Minibinder design against regulator of ribonuclease activity B

The target was regulator of ribonuclease activity B, a bacterial inhibitor of RNase E.

Target sequence: MAYEALLEEQREETRLIIEELLEDGSDPDALYTIEHHLSCNNFDSLEKAAVDAFKLGYEVTEPEELELEDGSTVMCVDILSESALKPELIDAQVEQLVNLVGKYNVDYDGWGTYFEDPDAEDEDDGEEIDDEDDDGVRH

Starting binder, 68 residues: SPRRFLVFPFRFEDPDGRLRQYIFYISANSTPRKLEILFLRFLRRNNITDPELIAELRRQFEEELRQQ

Computed backbone of the complex, before any changes:
């Protein structure tokens, strides 16, 4: 599939996804973690794409090998950003990442996000127990 | 065929006791392979390793695929 056709398809999907999220009650003014999904059969290619995404300012998860039910394997990584649910903001990220993966023959599998009510309940529960105290763990 | 997408509301309790719902949208062009990849990435991203929970989430995932 040519890059232009992939981009057009992703723009259409982005608008459909945002419409559904807003219809389901998502807050359009909140910041959401947008997870872009990359995959490839070649670890080296995927790592190069991940490094380039990191240099562009994205958060990047560890590339991982997954074994599918048919016994085959695939290498995967998530590319993360924070964004309001505005089509033009997500379109820009998609275009940038689709362009990036074309350099390495990596697949762009789409994006997703968590649907949550981000309002006052998070504000009430400051349970930070697990985050702060283990910087100096020795082994 | 017309454009379609799938919505997968995975409901689970994270280690902090909070109920979480992950929704991801998948175009009608997604293959069964890509859908399985997305499911497995969801498990890894959320550190879900309990075999009974994994089996339950897989049932939810497969049921959503049949209904959409």
């Amino acid at each position: 599939m040519a890059y232009e056709a992939l981009l057009e398809e992703q723009r259409e999907e982005t608008r459909l996804i945002i419409e559904e999220l807003l219809e389901d009650g998502s807050d359009p003014d909140a910041l959401y973690t947008i997870e872009h999904h990359l995959s490839c059969n070649n670890f080296d290619s995927l790592e190069k794409a991940a490094v380039d995404a990191f240099k562009l300012g994205y958060e990047v998860t560890e590339p991982e090998e997954l074994e599918l039910e048919d016994g085959s394997t695939v290498m995967c990584v998530d590319i993360l950003s924070e964004s309001a649910l505005k089509p033009e903001l997500i379109d820009a990220q998609v275009e940038q990442l689709v362009n990036l993966v074309g350099k390495y023959n990596v697949d762009y599998d789409g994006w997703g996000t968590y649907f949550e009510d981000p309002d006052a309940e998070d504000e009430d529960d400051g349970e930070e127990i697990d985050d702060e105290d283990d910087d100096g763990v020795r082994h | 065929s017309p454009r379609r997408f799938l919505v997968f509301p995975f409901r689970f309790e994270d280690p902090d006791g909070r109920l979480r719902q992950y929704i991801f949208y998948i175009s009608a062009n997604s293959t069964p392979r890509k859908l399985e990849i997305l499911f497995l990435r969801f498990l890894r991203r959320n550190n879900i390793t309990d075999p009974e929970l994994i089996a339950e989430l897989r049932r939810q995932f497969e049921e959503e695929l049949r209904q959409q």

The site on the target was largely acidic. It included a helical face from Glu9 to Asp24, strands bearing Glu35, His37, Leu66, Leu68, Asp78 and Asp109 to Tyr114, and neighbouring loops. The binder met it with two strands and its first helix. All structures and outcomes here came from computational prediction, and none was measured. Each round changed the parent, meaning the best design up to that point.

Round 1. The V7Y, N46L variant's affinity was estimated to be lower than that of the parent, the starting design. On the binder's first strand, Val7 had only grazed target Glu20, whereas tyrosine packed against it and formed a hydrogen bond. In the helix, leucine lost the hydrogen bond and packing that Asn46 had made with target Tyr114. Binder Tyr22 also lost its hydrogen bond to target Glu35. These losses may have outweighed the gain, though the two changes were not separated. Both were dropped.

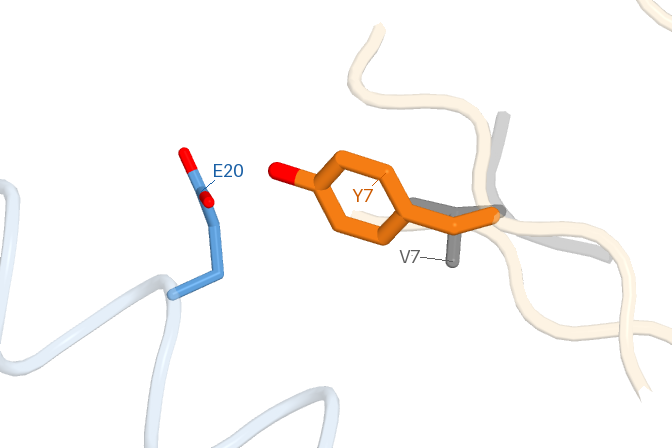
V7Y beside target Glu20, with the old binder laid onto the new pose, the old side chain gray, the new one orange and target residues blue. Here and below, any dashes link polar atoms that lie close in one sampled model; the text goes by what most predictions agree on, which may be fewer bonds.

Round 2. Predicted affinity after N46K stood below the parent's. Lysine still lay against target Tyr114 and formed a salt bridge with Glu116, but the hydrogen bond to Tyr114 disappeared and the binder's pose shifted. A complementary charge apparently could not replace the short, neutral amide. Asn46 stayed.

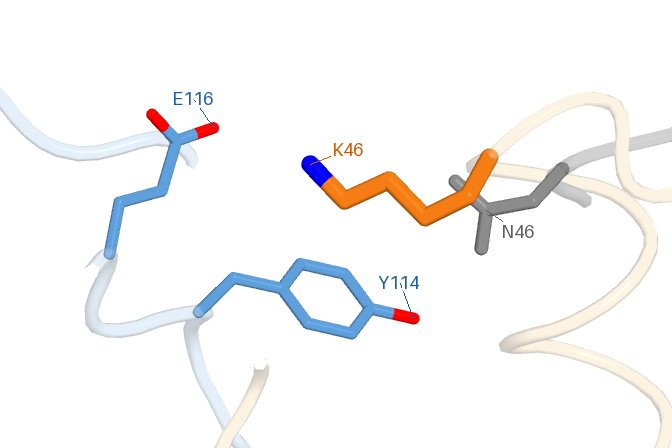
N46K with target Tyr114 and Glu116.

Round 3. Y25G was assessed, and the binder was predicted to outperform the parent. Tyr25, on the second strand, had packed against target Ile17, while glycine only brushed Glu13, Ile17 and Trp111. Binder Val7 now packed against target Ile17 and Glu20, and binder Phe5 traded target Glu20 for Glu13. Removing the bulky ring probably let the first strand settle against the target helix. This variant became the parent.

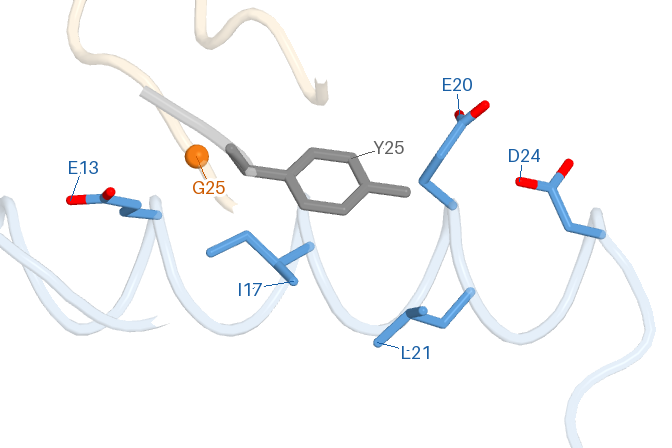
Y25G with target Glu13, Ile17, Glu20, Leu21 and Asp24.

Round 4. With F8I present, the binder's hold on the target was expected to tighten. Neither phenylalanine nor isoleucine at this first-strand position touched the target consistently, so the contacts did not explain the gain. Isoleucine is β-branched and suits strands, and it may have helped the binder's own fold. F8I was carried forward alongside Y25G.

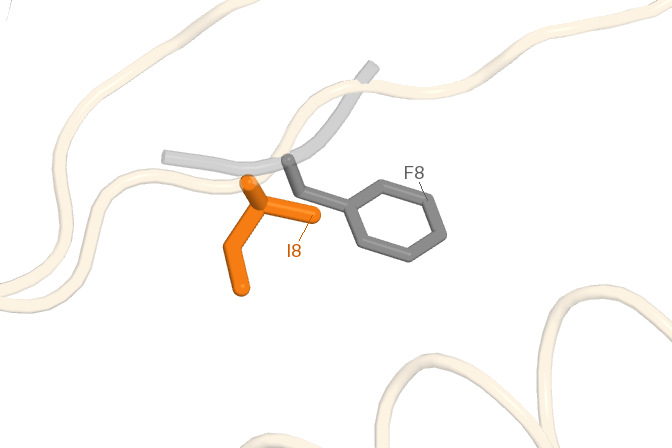
F8I, with no target residue close enough to be drawn.

Round 5. The binder was altered by R41I and N46F, and its modelled grip loosened greatly. In the helix, Arg41 had formed a salt bridge with target Asp78 and a hydrogen bond to the backbone of target Leu38. Isoleucine kept only the packing against His37 and Cys76. Phenylalanine at 46 touched target Tyr114 but could not reproduce the asparagine's hydrogen bond. Losing polar bonds at both positions was a plausible cause, and a new salt bridge from binder Arg20 to target Glu116 did not compensate. Neither change was kept.

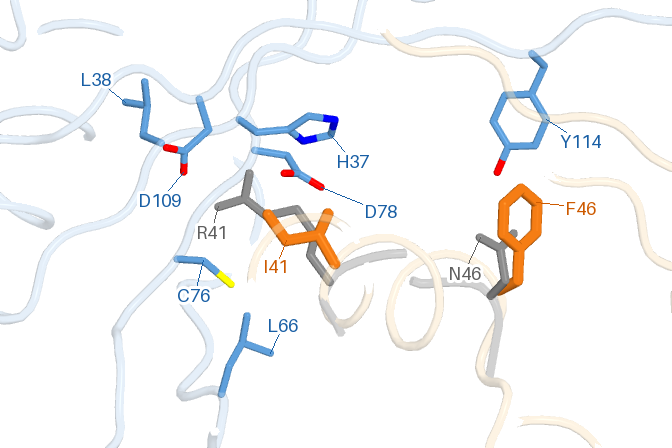
R41I and N46F with target residues including His37, Leu38, Cys76, Asp78 and Tyr114.

Round 6. The L38Y variant's affinity was estimated to be close to the parent's. The binder's helical Leu38 had lightly touched target His37 and Asp109. Tyrosine packed against Asp109 and hydrogen-bonded to its backbone, but binder Ile23 lost its packing on target Ile17, Glu20 and Thr113. The gains and losses may have cancelled, and the parent was retained.

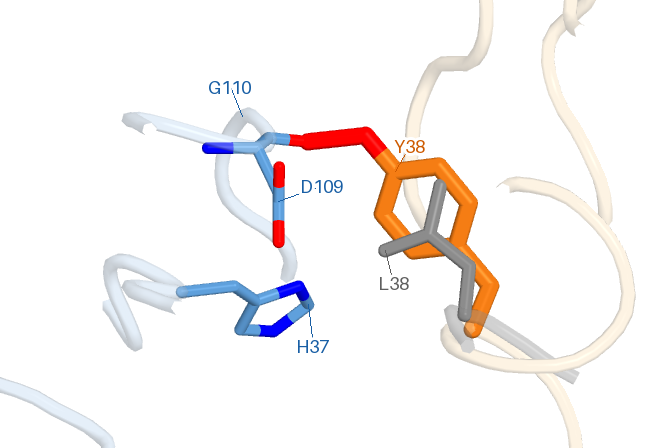
L38Y with target His37, Asp109 and Gly110.

Round 7. Computed affinity after E36P stood far below the parent's. Although binder Glu36 sat near the like charge of target Glu69, it had packed against Leu68 and Glu69 and hydrogen-bonded to the Glu69 backbone. Proline made no lasting contact, and binder Arg33 also came away from target Leu68. Proline lacks a backbone NH, so it may have distorted the helix as well. The change was discarded.

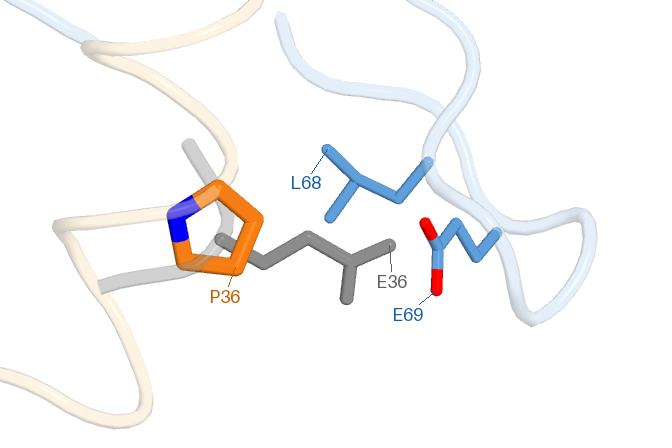
E36P with target Leu68 and Glu69.

Round 8. R41I was assessed alone, and the binder was predicted to underperform the parent. Isoleucine again packed against target His37 and Cys76 without the Asp78 salt bridge or the bond to the Leu38 backbone. This acidic patch seemed to need arginine's charge and reach, so Arg41 stayed. The decline was smaller than in round 5, suggesting that N46F had added to the cost there.

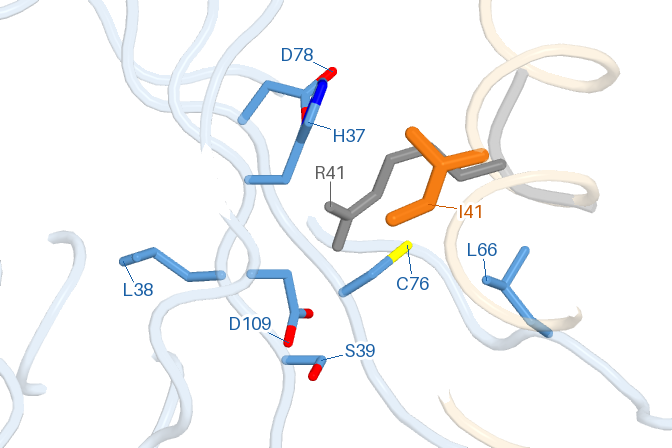
R41I with target residues including His37, Leu38, Cys76 and Asp78.

Round 9. With F5G and R41I present, the binder's hold was expected to loosen. Glycine gave up the first-strand packing of Phe5 against target Glu9, Glu12 and Glu13. Isoleucine at 41 lay against target Leu66 and Cys76, again without arginine's polar bonds. Because R41I had already been unfavorable alone, the effect of F5G remained unclear. Both were dropped.

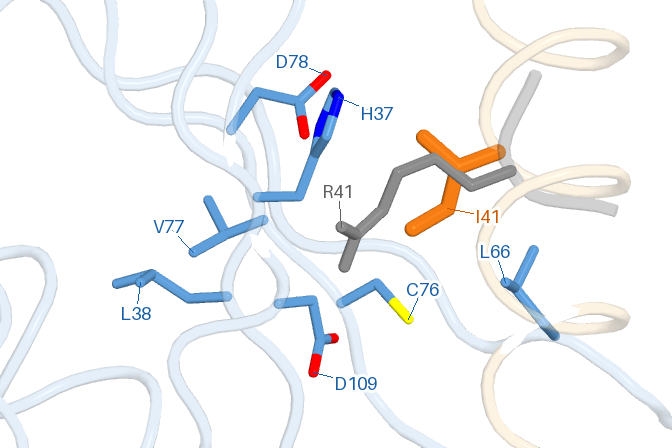
R41I in the F5G, R41I variant, with target residues including His37, Leu66, Cys76 and Asp78.

Round 10. The binder was altered by R33K, and its predicted grip stayed about as it was. Arg33, in the binder's helix, had hydrogen-bonded to target Asn41 and Ser72 and packed against Leu68. Lysine kept only the packing, which suggested that those hydrogen bonds added little. The parent was unchanged.

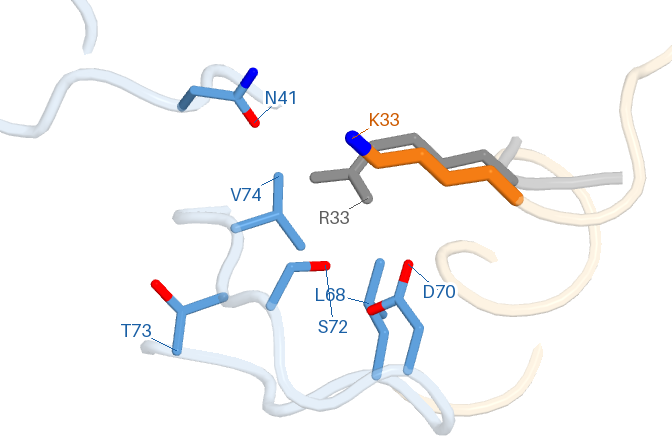
R33K with target residues including Asn41, Leu68 and Ser72.

Round 11. The R33L variant's affinity was estimated to be near the parent's. Leucine preserved the contact with target Leu68 while giving up both the hydrogen bonds and the positive charge. Charge therefore seemed dispensable here, but the change offered no advantage and was not adopted.

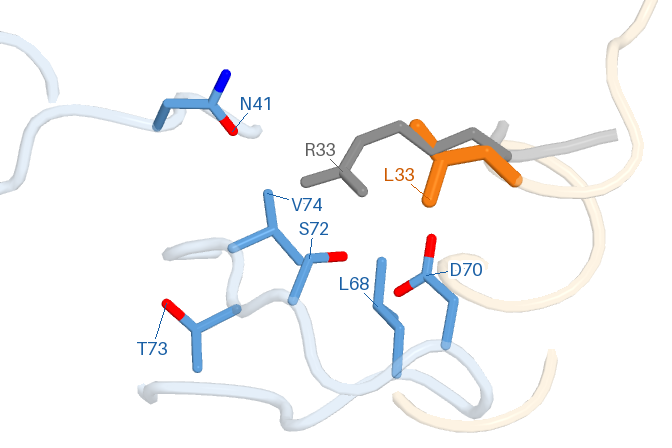
R33L with target residues including Asn41, Leu68 and Ser72.

Round 12. Modelled affinity after R33I stood roughly level with the parent's. Isoleucine made neither hydrogen bond and only grazed target Leu68, and binder Ile37 lost its own contact with that residue. Even close packing at position 33 thus appeared optional. The parent kept Arg33.

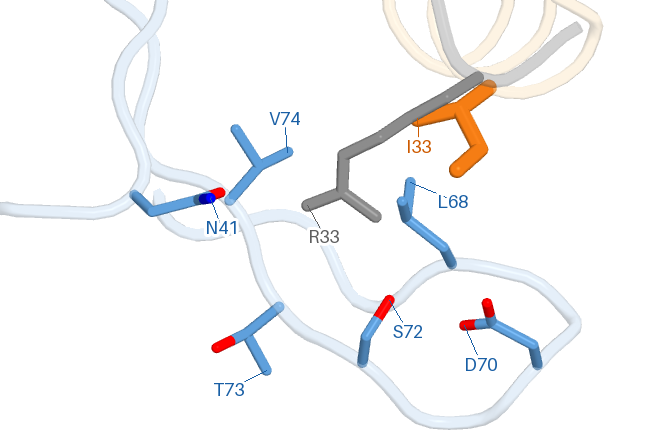
R33I with target residues including Asn41, Leu68 and Ser72.

Round 13. R18L was assessed, and the binder was predicted to perform much like the parent. On the second strand, Arg18 had formed a salt bridge with Glu116 in a target loop, whereas leucine found no stable partner. The bridge may have been worth little, as is common for ion pairs exposed to water. The change was not kept.

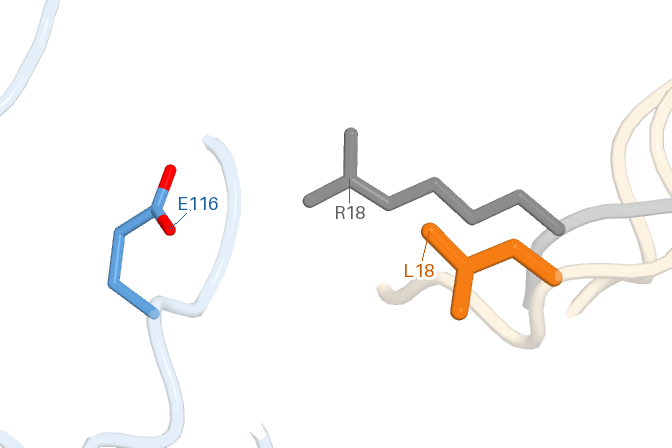
R18L with target Glu116.

Round 14. With F12L present, the binder's hold was expected to weaken. On the first strand, leucine packed against target Tyr114, which Phe12 had only skimmed. Elsewhere, binder Gly25 gained a backbone hydrogen bond with target Trp111, but binder Phe5 left target Glu9, Glu12 and Glu13 for Glu20. The smaller side chain may have seated the strands less favorably despite the new contacts. Phe12 stayed.

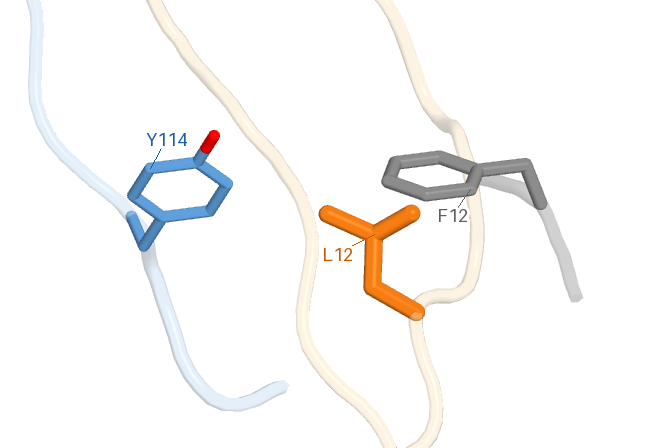
F12L beside target Tyr114, with the old binder laid onto the new pose.

Round 15. The binder was altered by R18N, and its computed grip remained about the same. Like leucine, asparagine lost the salt bridge to target Glu116, while a new one appeared between binder Arg11 and target Asp24. With both polar and nonpolar replacements tolerated, Arg18 looked inessential. The parent was retained.

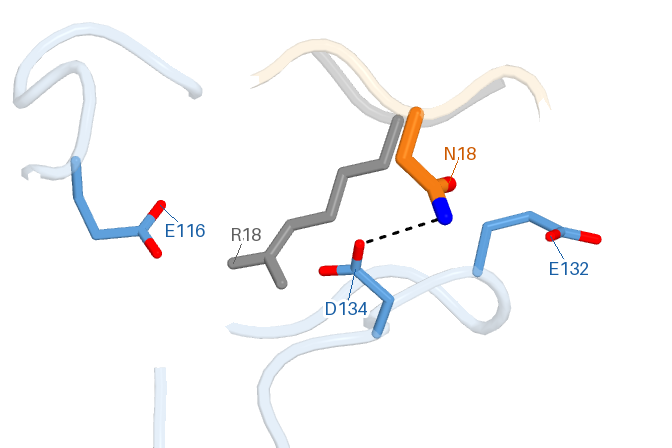
R18N with target Glu116, Glu132 and Asp134.

Round 16. The P9K, I23V variant's affinity was estimated to be higher than the parent's. Pro9, on the first strand, had made no regular target contact. Lysine packed against target Glu20 and formed salt bridges with Glu20 and Asp24. On the second strand, valine kept Ile23's backbone hydrogen bond with target Thr113 and its packing on Leu21, but shed the packing on Ile17, Glu20, Thr113 and Phe115. Binder Arg41 also gained a salt bridge with target Glu35 while losing its Leu38 and Cys76 contacts. Lysine suited the acidic helix, and the smaller valine may have made room for it, but neither change was tested alone. Both were carried forward.

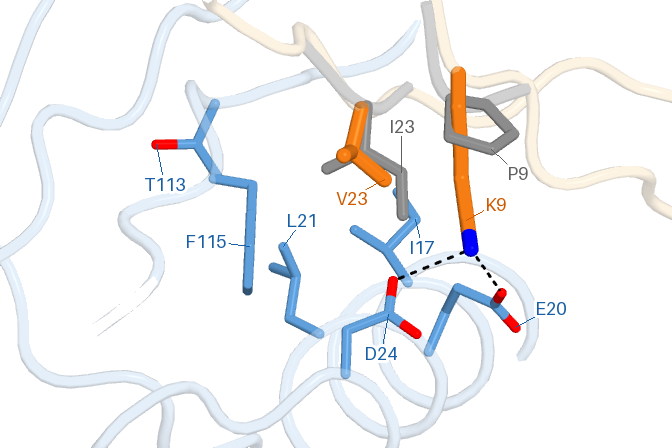
P9K and I23V with target Ile17, Glu20, Leu21, Asp24, Thr113 and Phe115.

Round 17. Predicted affinity after F24W stood below that of the new parent. Both rings at this second-strand position only brushed target Ile17, His37, Trp111 and Gly112. In the binder's helix, Leu38 lost target His37, Leu40 lost target Leu66, and Arg41 gave up target Glu35 while regaining its earlier contacts. The larger indole may have nudged the helix, although the direct contacts offered no explanation. Phe24 stayed.

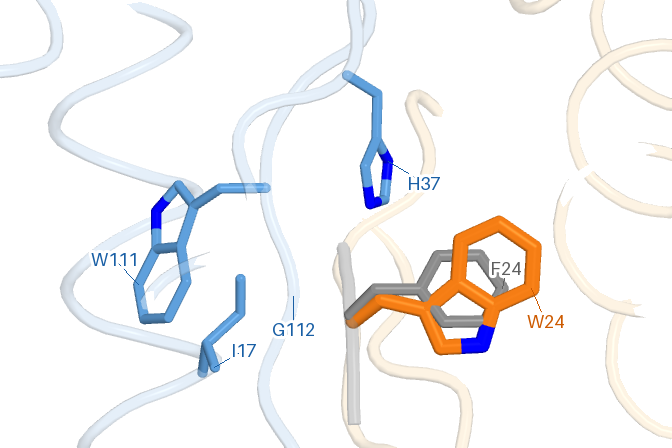
F24W with target Ile17, His37, Trp111 and Gly112.

The best design overall came from round 16 and carried F8I, P9K, I23V and Y25G. It was predicted to bind far better than the starting design, with a confidently modelled interface.

Final sequence: SPRRFLVIKFRFEDPDGRLRQYVFGISANSTPRKLEILFLRFLRRNNITDPELIAELRRQFEEELRQQ

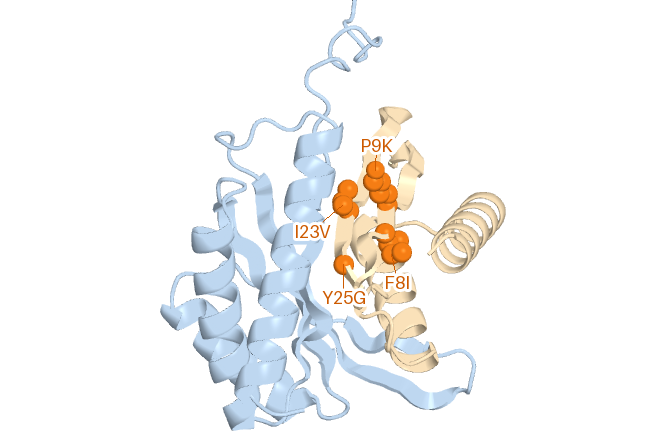
The final complex, with the target pale blue, the binder pale orange and the side chains that differ from the start as orange spheres.

Along the target's helix, the predictions favored glycine over tyrosine at binder position 25, with Val7 packed against target Ile17 and Phe5 near Glu13. They also favored the pairing of Lys9 and Val23, which placed a positive charge by target Glu20 and Asp24. Binder Gln21 and Val23 made backbone hydrogen bonds with target Phe115 and Thr113, and binder Tyr22 bonded to target Glu35 and His37. Within the binder's strands, isoleucine was preferred at 8, and phenylalanine was preferred to leucine at 12 and to tryptophan at 24.

In the binder's helix, the predictions favored Arg41 facing target Glu35 and Asp78, Asn46 hydrogen-bonded to target Tyr114, and Glu36 against the target's Glu69 loop. Binder Arg44 and Arg45 added salt bridges, and Ile37 and Leu40 covered the target's hydrophobic Leu66, Leu68 and Val74, though these four positions were never varied. Binder positions 18, 33 and 38 tolerated the replacements tried. The predictions argued against proline at 36, a hydrophobic substitute for Arg41, and replacements for Asn46 that lost its hydrogen bond, even one that added a salt bridge to this acidic target.